The starting design is a 93-residue helical minibinder set against a nuclear transport factor 2 family protein from a Solirubrobacterales bacterium.

Target sequence: MSGTEIVMPEIGNNSPRQAWLRDFNIAFIEGEIDRTLGFVAEDITWELVGEGTIEGREGMRAWLQSMAGKTARKVEFHHFITHGRTAAVNGSYEMESGSKFEFCDIYEFTSAASDSPIVNYTSYVVRIQKEE

Starting binder sequence: MSDEDIYLLFRALMNDDPEELRRVLKKYLPDDEADRIIKDGKFDTVDTLAAVLKIAMKNFGLSKSEARIFLFALYIFNDIDEEDYRKVLREIQ

Backbone model:
Amino acid sequence: MSGTEIVMPEIGNNSPRQAWLRDFNIAFIEGEIDRTLGFVAEDITWELVGEGTIEGREGMRAWLQSMAGKTARKVEFHHFITHGRTAAVNGSYEMESGSKFEFCDIYEFTSAASDSPIVNYTSYVVRIQKEE
Amino acid sequence: MSDEDIYLLFRALMNDDPEELRRVLKKYLPDDEADRIIKDGKFDTVDTLAAVLKIAMKNFGLSKSEARIFLFALYIFNDIDEEDYRKVLREIQ
Repeated sequence: MSGTEIVMPEIGNNSPRQAWLRDFNIAFIEGEIDRTLGFVAEDITWELVGEGTIEGREGMRAWLQSMAGKTARKVEFHHFITHGRTAAVNGSYEMESGSKFEFCDIYEFTSAASDSPIVNYTSYVVRIQKEE
Repeated sequence: MSDEDIYLLFRALMNDDPEELRRVLKKYLPDDEADRIIKDGKFDTVDTLAAVLKIAMKNFGLSKSEARIFLFALYIFNDIDEEDYRKVLREIQ
């Protein structure tokens, strides 16, 4: 058990791609490295917008391995939006330190099939500044 | 160069474990150079993080983009101050 609290919106049972993305994100959060990599293409590109890019499944593996044992206190998913070969998922995560981030991930798949792998994974991440 | 060693390096940074970081660095650097990098104020200094990432890029083949994303993970999980994160980011350009 990862110990991360996961808050999930209602996902329609008639949206197989949304369920697929839920399963991907849960595997990712729980640090299930091999399972997570089963959702991505060998030539995946992961872009963290404004920061950098990781190329390939093996680059993603190295990153996931470096994160082993580190988890958020809470991840809250807000929306799962799917359309053809693309999807968007947004939400927030809160760290053990109390730091909070909002994210929006854009997905491109190798095809419109509901189980085709992720070939482009674009993350927008914003740290939440505390007001007074 | 081994992908395992890159993982061990960043896991040591992630866990704030200077003894493990020193052990990994000494596999690839002279003892005096590794010890110089891991001094008092080790993981909470811009200089230490920048030095480790530059070594990873120069000696272990880590791309600049990969270094930035690993640094972002440290920023998120180790609660690195945003100003220090930005300073390290500029130093590894």

The binder's helix 5 supplies most of the interface. Its Ile69, Phe70, Phe72, Ala73, Ile76 and Phe77 cover a largely hydrophobic target surface that includes Leu48, Ile54, Trp63, Met67, Met95 and Phe101. From helix 1, binder Tyr7 and Met14 rest along the target's Gln65 to Lys70 stretch. Binder Asp79 forms a salt bridge with target Arg127, and binder Tyr85 hydrogen-bonds to target Glu51.

Every structure and outcome here is a computer prediction, and none was measured in a lab. All swaps are in the binder, and each mutant is made from, and compared with, the best design so far.

Q: What does Arg11His + Phe70Tyr + Leu74Phe do?

A: The mutant scores above the starting design and becomes the best design so far. In helix 1, Arg11 has no stable partner, whereas His11 lies against target Ser66 and Ala68 and hydrogen-bonds to the Ala68 backbone. In helix 5, Tyr70 gives up Phe70's packing on target Ala62 and Ser66, but stays on Trp63 and hydrogen-bonds to its backbone. Position 74 makes no lasting contact either way. The new hydrogen bonds may help, but no single swap can be credited.

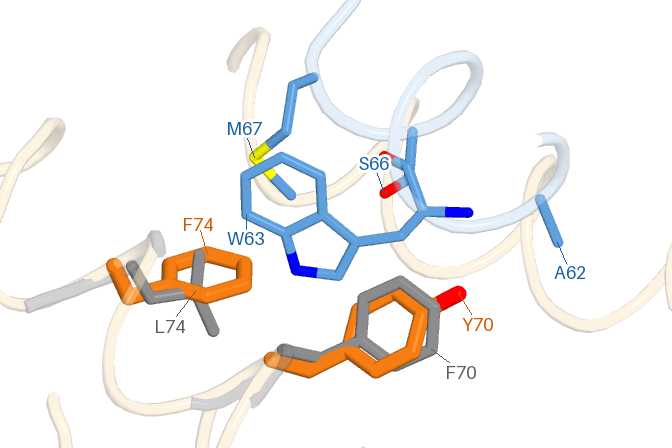
Phe70Tyr and Leu74Phe near target Ala62, Trp63, Ser66 and Met67, with old side chains gray, new ones orange and target residues blue. Here and below, any dashes link polar atoms that lie close in one sampled model; the description keeps to bonds found in a majority of the models.

Q: How does Asp3Tyr, early in helix 1, fare?

A: It is predicted to strengthen binding and is carried forward. Asp3 only grazes target Glu58 and Ala62, while tyrosine lies across Glu58, Gly59 and Ala62. The small glycine and alanine probably leave room for a flat ring, and the swap removes a negative charge beside a glutamate. The backbone of binder Ile69 also gains a hydrogen bond to target Trp63.

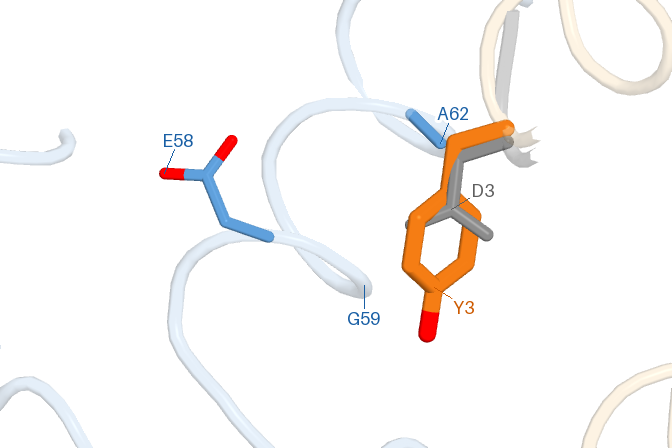
Asp3Tyr beside target Glu58, Gly59 and Ala62.

Q: What about Tyr3Lys?

A: Lysine scores below tyrosine, so Tyr3 stays. Although it could in principle pair with target Glu58, it settles on no target residue, and the Ile69 hydrogen bond disappears. Covering this patch seems to matter more than offering an opposite charge.

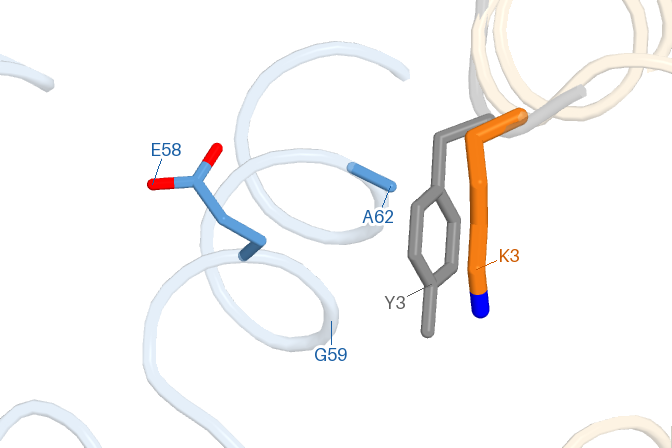
Tyr3Lys with target Glu58, Gly59 and Ala62.

Q: What happens with Tyr75Thr in helix 5?

A: The swap is predicted to be tolerated, without benefit, and is not kept. Tyr75 leans on target Phe101 and Arg127, which the shorter threonine does not reach. The Ile69 hydrogen bond goes too, while binder Arg68 gains a salt bridge to target Glu51 and a hydrogen bond to the Gly50 backbone. Either the ring adds little or these gains offset its loss.

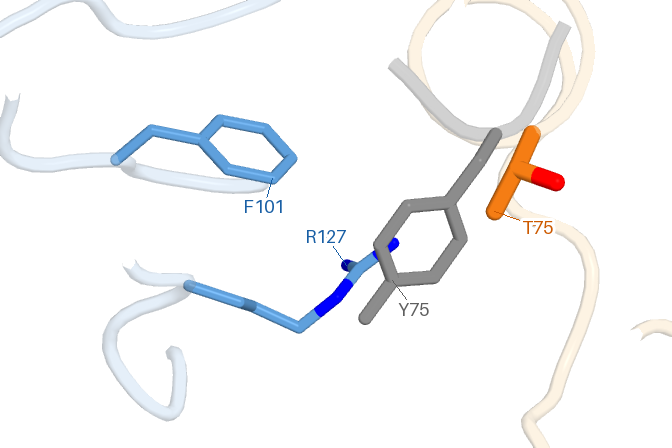
Tyr75Thr near target Phe101 and Arg127.

Q: How does Ile55Val + Ile69Val + Phe77Asn compare?

A: It scores about level and is set aside. Position 55, in helix 4, has no steady contact before or after. Val69 keeps target Gly52, Thr53, Ile54 and Trp63 but loses Leu48 and the backbone hydrogen bond. Asn77 retains only target Lys70, dropping Met67, Thr71 and Met95, and binder Asp79 loses its partners, including Arg127. The contacts do not explain why so much loss costs so little.

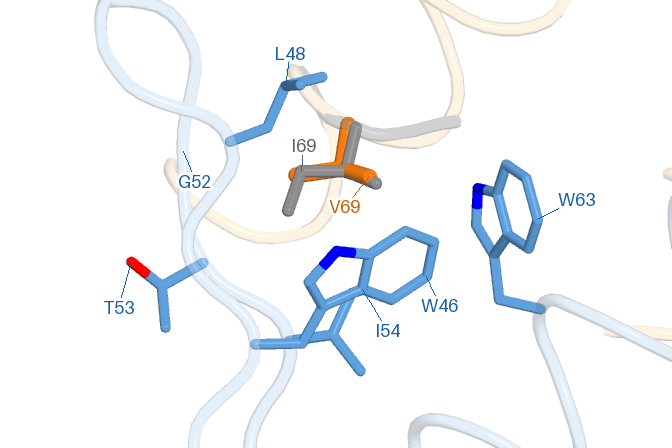
Ile69Val among target Trp46, Leu48, Gly52, Thr53, Ile54 and Trp63.

Q: What is the effect of His11Lys?

A: Predicted binding is essentially unchanged, and His11 remains. Lysine still touches target Ser66 but loses both the packing and the hydrogen bond at Ala68. That bond therefore looks dispensable.

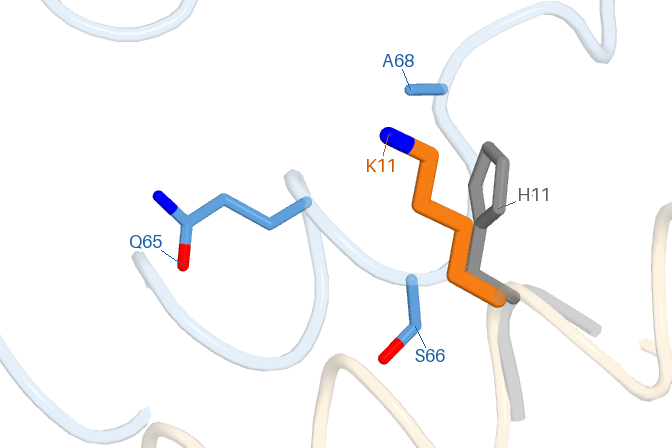
His11Lys near target Gln65, Ser66 and Ala68.

Q: And Tyr85Glu, in helix 6?

A: This swap is predicted to be tolerated, but is not adopted. It replaces a hydrogen bond to target Glu51 with a nearby like charge, normally an unfavorable trade. Binder Arg68, however, picks up a salt bridge to Glu51 and a hydrogen bond to the target's Gly50 backbone, which may compensate.

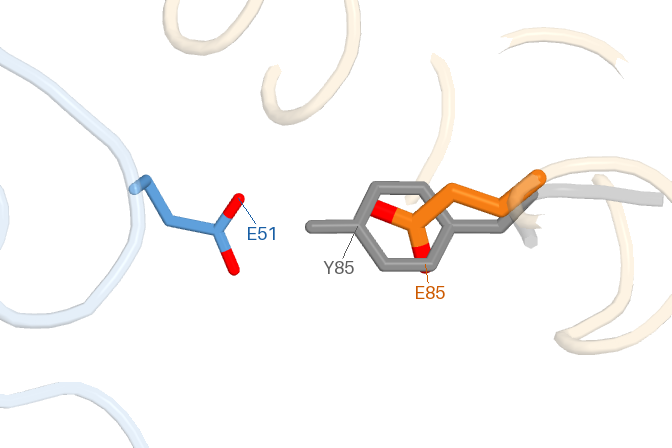
Tyr85Glu next to target Glu51.

Q: What does Ala73Val do in the middle of helix 5?

A: It is predicted to weaken binding, so alanine stays. Valine meets the same target residues, Trp63 and Met67. Binder Ile69 now touches target Trp46 but loses its hydrogen bond to Trp63, and binder Asp79 loses its links to target Ser99 and Arg127. The branched side chain probably takes up too much room and shifts the helix.

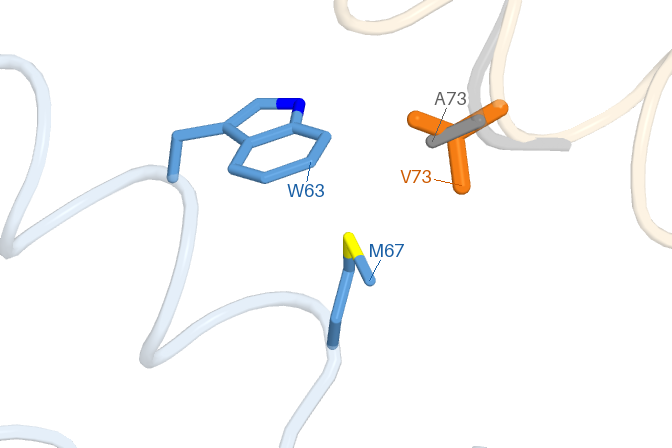
Ala73Val against target Trp63 and Met67.

Q: How does Phe10Lys + Phe72Leu turn out?

A: It scores far below the best design so far and is discarded. No reliable binding arrangement is predicted, so there are no new contacts to read. Before the swaps, Phe10 in helix 1 only brushes target Ser66, while Phe72 sits on target Leu48, Glu51 and Val125. A charge at 10 or reduced hydrophobic cover at 72 could be responsible, and this mutant cannot separate them.

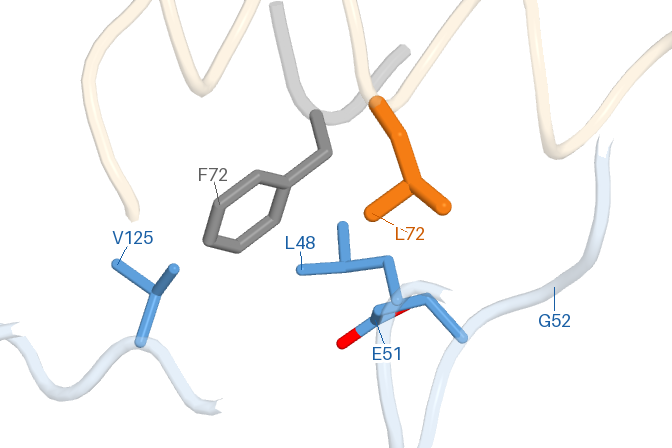
Phe72Leu, overlaid on the earlier design's pose, with target Leu48, Glu51, Gly52 and Val125.

Q: What follows from Glu66Phe in helix 5?

A: The swap is predicted to be damaging and is dropped. Glu66 touches target Ile54, and phenylalanine adds Gly59 and Trp63. However, binder Ile69 and Tyr70 both lose their hydrogen bonds to Trp63, with Tyr70 turning to target Ser66 and Met67. The ring may gain its contacts by displacing better ones.

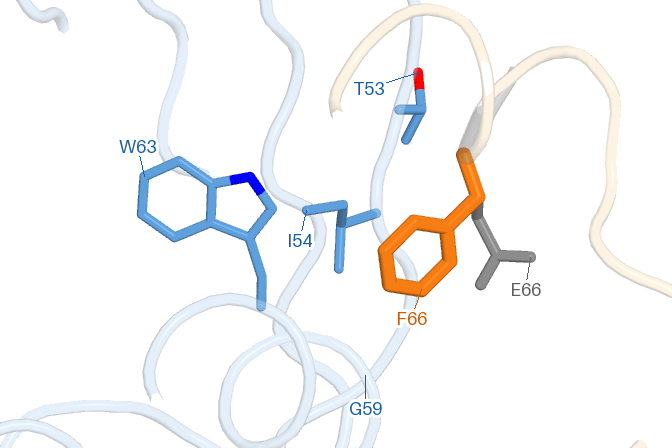
Glu66Phe near target Thr53, Ile54, Gly59 and Trp63.

Q: What does Phe10Tyr do?

A: It is predicted to weaken binding greatly, and Phe10 is retained. One added hydroxyl leaves the model without a dependable placement for the binder. Phe10's faint contact with target Ser66 does not explain this. The ring may occupy a snug, nonpolar space that supports the binder's shape, which would also fit the earlier result with lysine here.

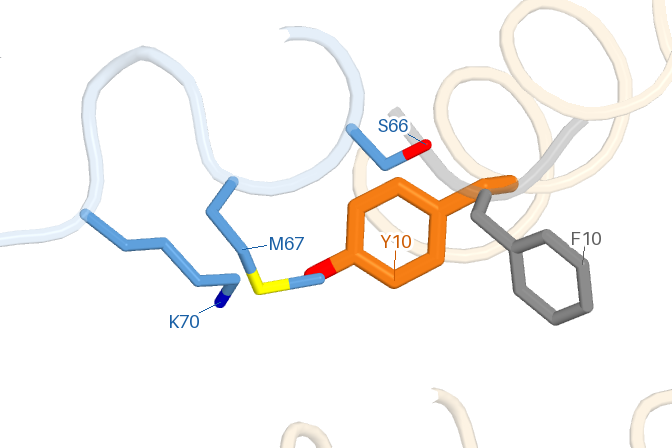
Phe10Tyr near target Ser66, Met67 and Lys70.

Q: What comes of Ile69Ser + Tyr70Thr + Phe72Leu?

A: The mutant scores far lower, with no trustworthy pose, and is not kept. The original three side chains cover target Leu48, Glu51 through Ile54, Trp63 and Val125. Shrinking all three and placing small polar residues at two probably removes too much hydrophobic surface. Phe72Leu has now appeared in two mutants that score far lower, but never alone, so its share is uncertain.

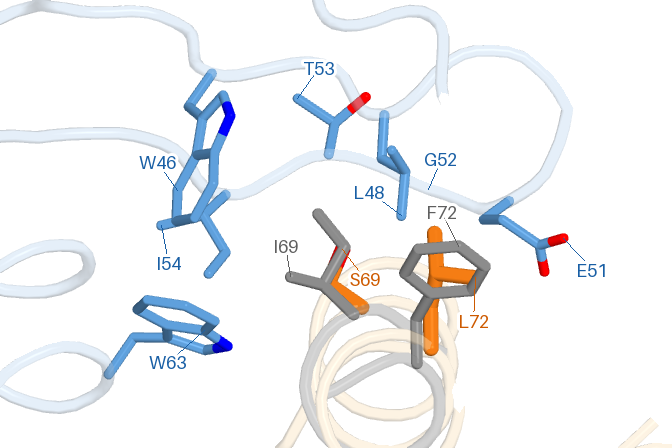
Ile69Ser and Phe72Leu, overlaid on the earlier design's pose, with target Trp46, Leu48, Glu51, Gly52, Thr53, Ile54 and Trp63.

Q: How does Tyr3Ser compare?

A: Serine scores below tyrosine, which stays in place. It just skims target Ala62, leaving Glu58 and Gly59 uncovered, and the Ile69 hydrogen bond is lost. Aspartate, lysine and serine differ in charge yet all trail tyrosine, suggesting that the broad ring is what counts.

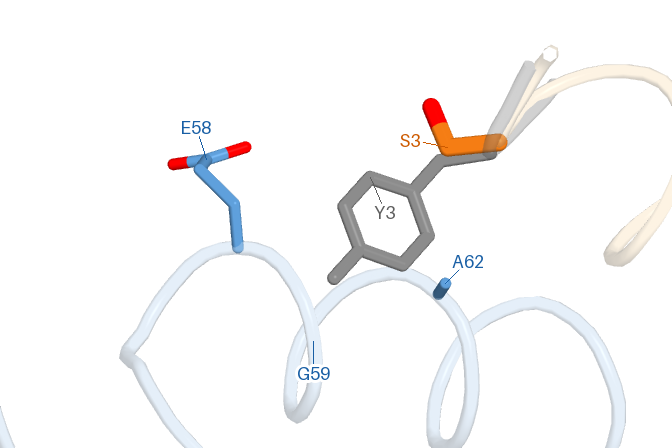
Tyr3Ser beside target Glu58, Gly59 and Ala62.

Q: What is the result of Phe60Leu + Ile69Ala?

A: The pair is predicted to be advantageous and becomes the best design so far. Position 60, in helix 4, makes no stable target contact in either form. Ala69 packs on just target Gly52 and Ile54, yet keeps the backbone hydrogen bond to Trp63. Alanine favors helices and may seat more easily against the target's strand, though Leu60 could instead be acting within the binder.

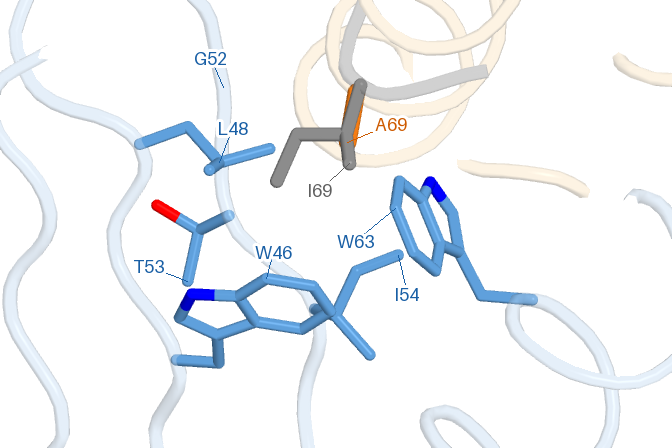
Ile69Ala among target Trp46, Leu48, Gly52, Thr53, Ile54 and Trp63.

Q: What about Arg68Tyr in helix 5?

A: It makes little predicted difference, and Arg68 is kept. Arginine lies along target Glu51 and hydrogen-bonds to its backbone, whereas tyrosine makes only glancing contact with Glu51 and Gly52. Binder Asp79 also loses a hydrogen bond to target Ser97. These polar contacts appear to contribute little.

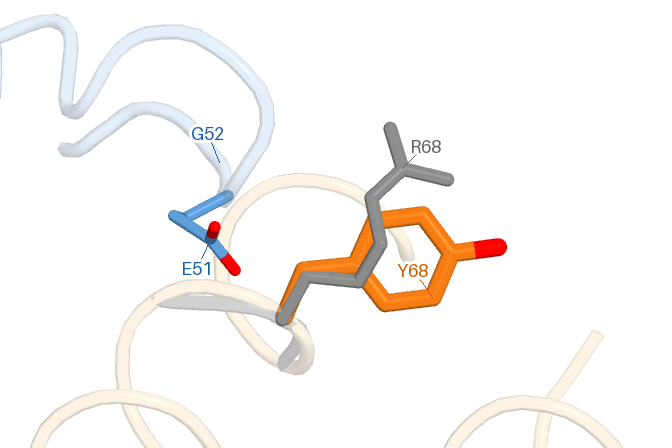
Arg68Tyr near target Glu51 and Gly52.

Q: How does Ala73Gly fare?

A: Glycine scores above alanine and is carried forward. Ala73 presses on target Trp63, while Gly73 hardly touches Trp63 or Met67. Binder Glu66 and Tyr70 gain packing on target Ile54, although binder Met14 loses its hydrogen bond to target Lys70 and binder Tyr75 leaves target Phe101. Glycine usually destabilizes a helix, but the order of glycine, then alanine, then valine suggests that space is the stronger constraint here.

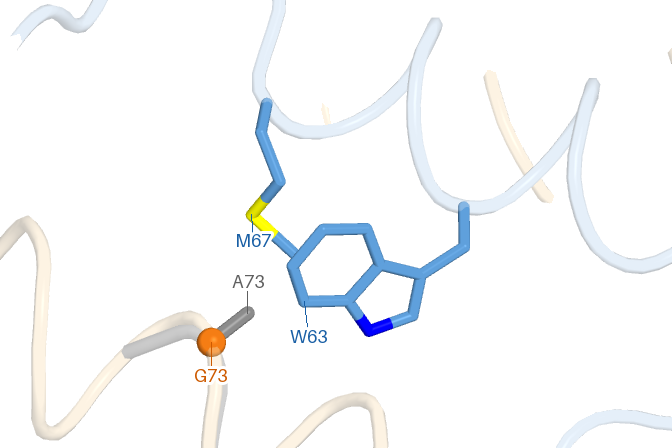
Ala73Gly facing target Trp63 and Met67.

Q: What does Tyr7His do in helix 1?

A: The mutant scores much the same, so Tyr7 stays. Both rings rest on target Ala62 and Gln65, and histidine adds a hydrogen bond to Gln65. That bond may bring little because it only replaces bonds to water.

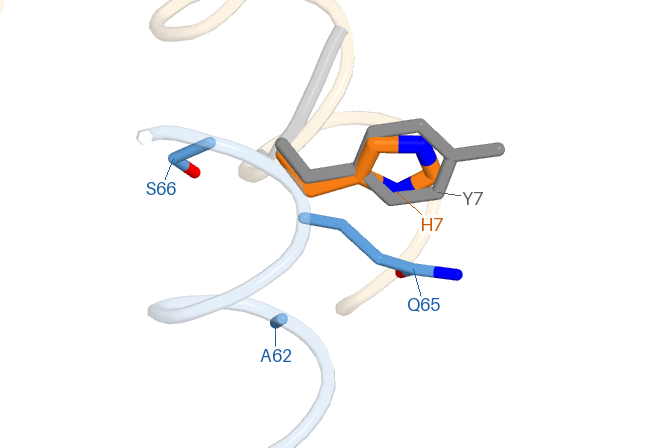
Tyr7His near target Ala62, Gln65 and Ser66.

Q: What happens with Glu66Arg?

A: It is predicted to be severely damaging and is not adopted. Arginine trades packing on target Ile54 for a salt bridge with target Glu55. Meanwhile binder Tyr70 moves from target Ile54 to Met67, binder Tyr7 leaves target Ala62, and binder His11 loses its hydrogen bond to target Ala68. As with phenylalanine, a larger residue here seems to make its own contact at the expense of the wider fit.

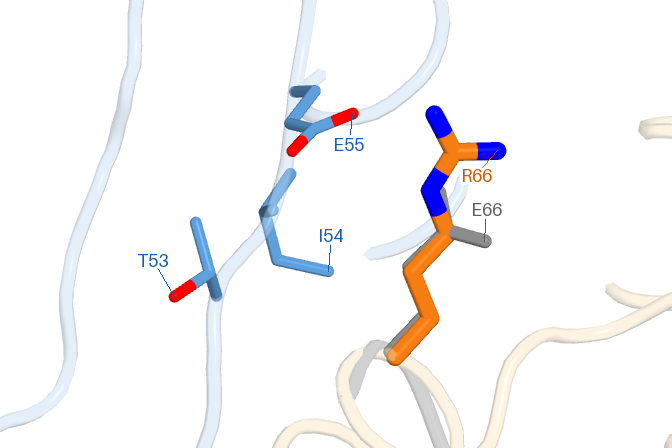
Glu66Arg near target Thr53, Ile54 and Glu55.

The best design overall carries Asp3Tyr + Arg11His + Phe60Leu + Ile69Ala + Phe70Tyr + Ala73Gly + Leu74Phe. It scores far above the start, and its interface is predicted with confidence.

Final binder sequence: MSYEDIYLLFHALMNDDPEELRRVLKKYLPDDEADRIIKDGKFDTVDTLAAVLKIAMKNLGLSKSEARAYLFGFYIFNDIDEEDYRKVLREIQ

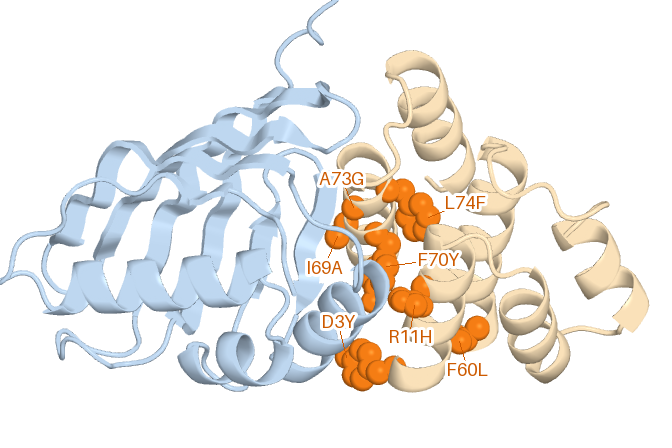
The whole final complex, with the target pale blue, the binder pale orange and side chains that differ from the start as orange spheres.

For this target, the predictions favor a closely seated helix 5 with small residues between larger hydrophobic ones. Glycine suits binder position 73, opposite target Trp63 and Met67, and alanine fits at 69, over target Gly52 and Ile54. Around them, binder Tyr70 covers target Ile54 and Trp63, binder Phe72 covers target Leu48 and Val125, and binder Ile76 and Phe77 meet target Met95, though none of these four was tested alone. In helix 1, the predictions favor an aromatic ring at 3, over target Glu58, Gly59 and Ala62, and phenylalanine at 10. Binder positions 7, 11, 68, 75 and 85 each accept the one substitution tested there in isolation.

The predictions disfavor added bulk at 73, phenylalanine or arginine in place of Glu66, lysine or serine at 3, a hydroxyl on the ring at 10, and shrinking 69, 70 and 72 together. A new hydrogen bond or salt bridge does not by itself raise predicted affinity, and the fit of the surrounding helices appears to matter more.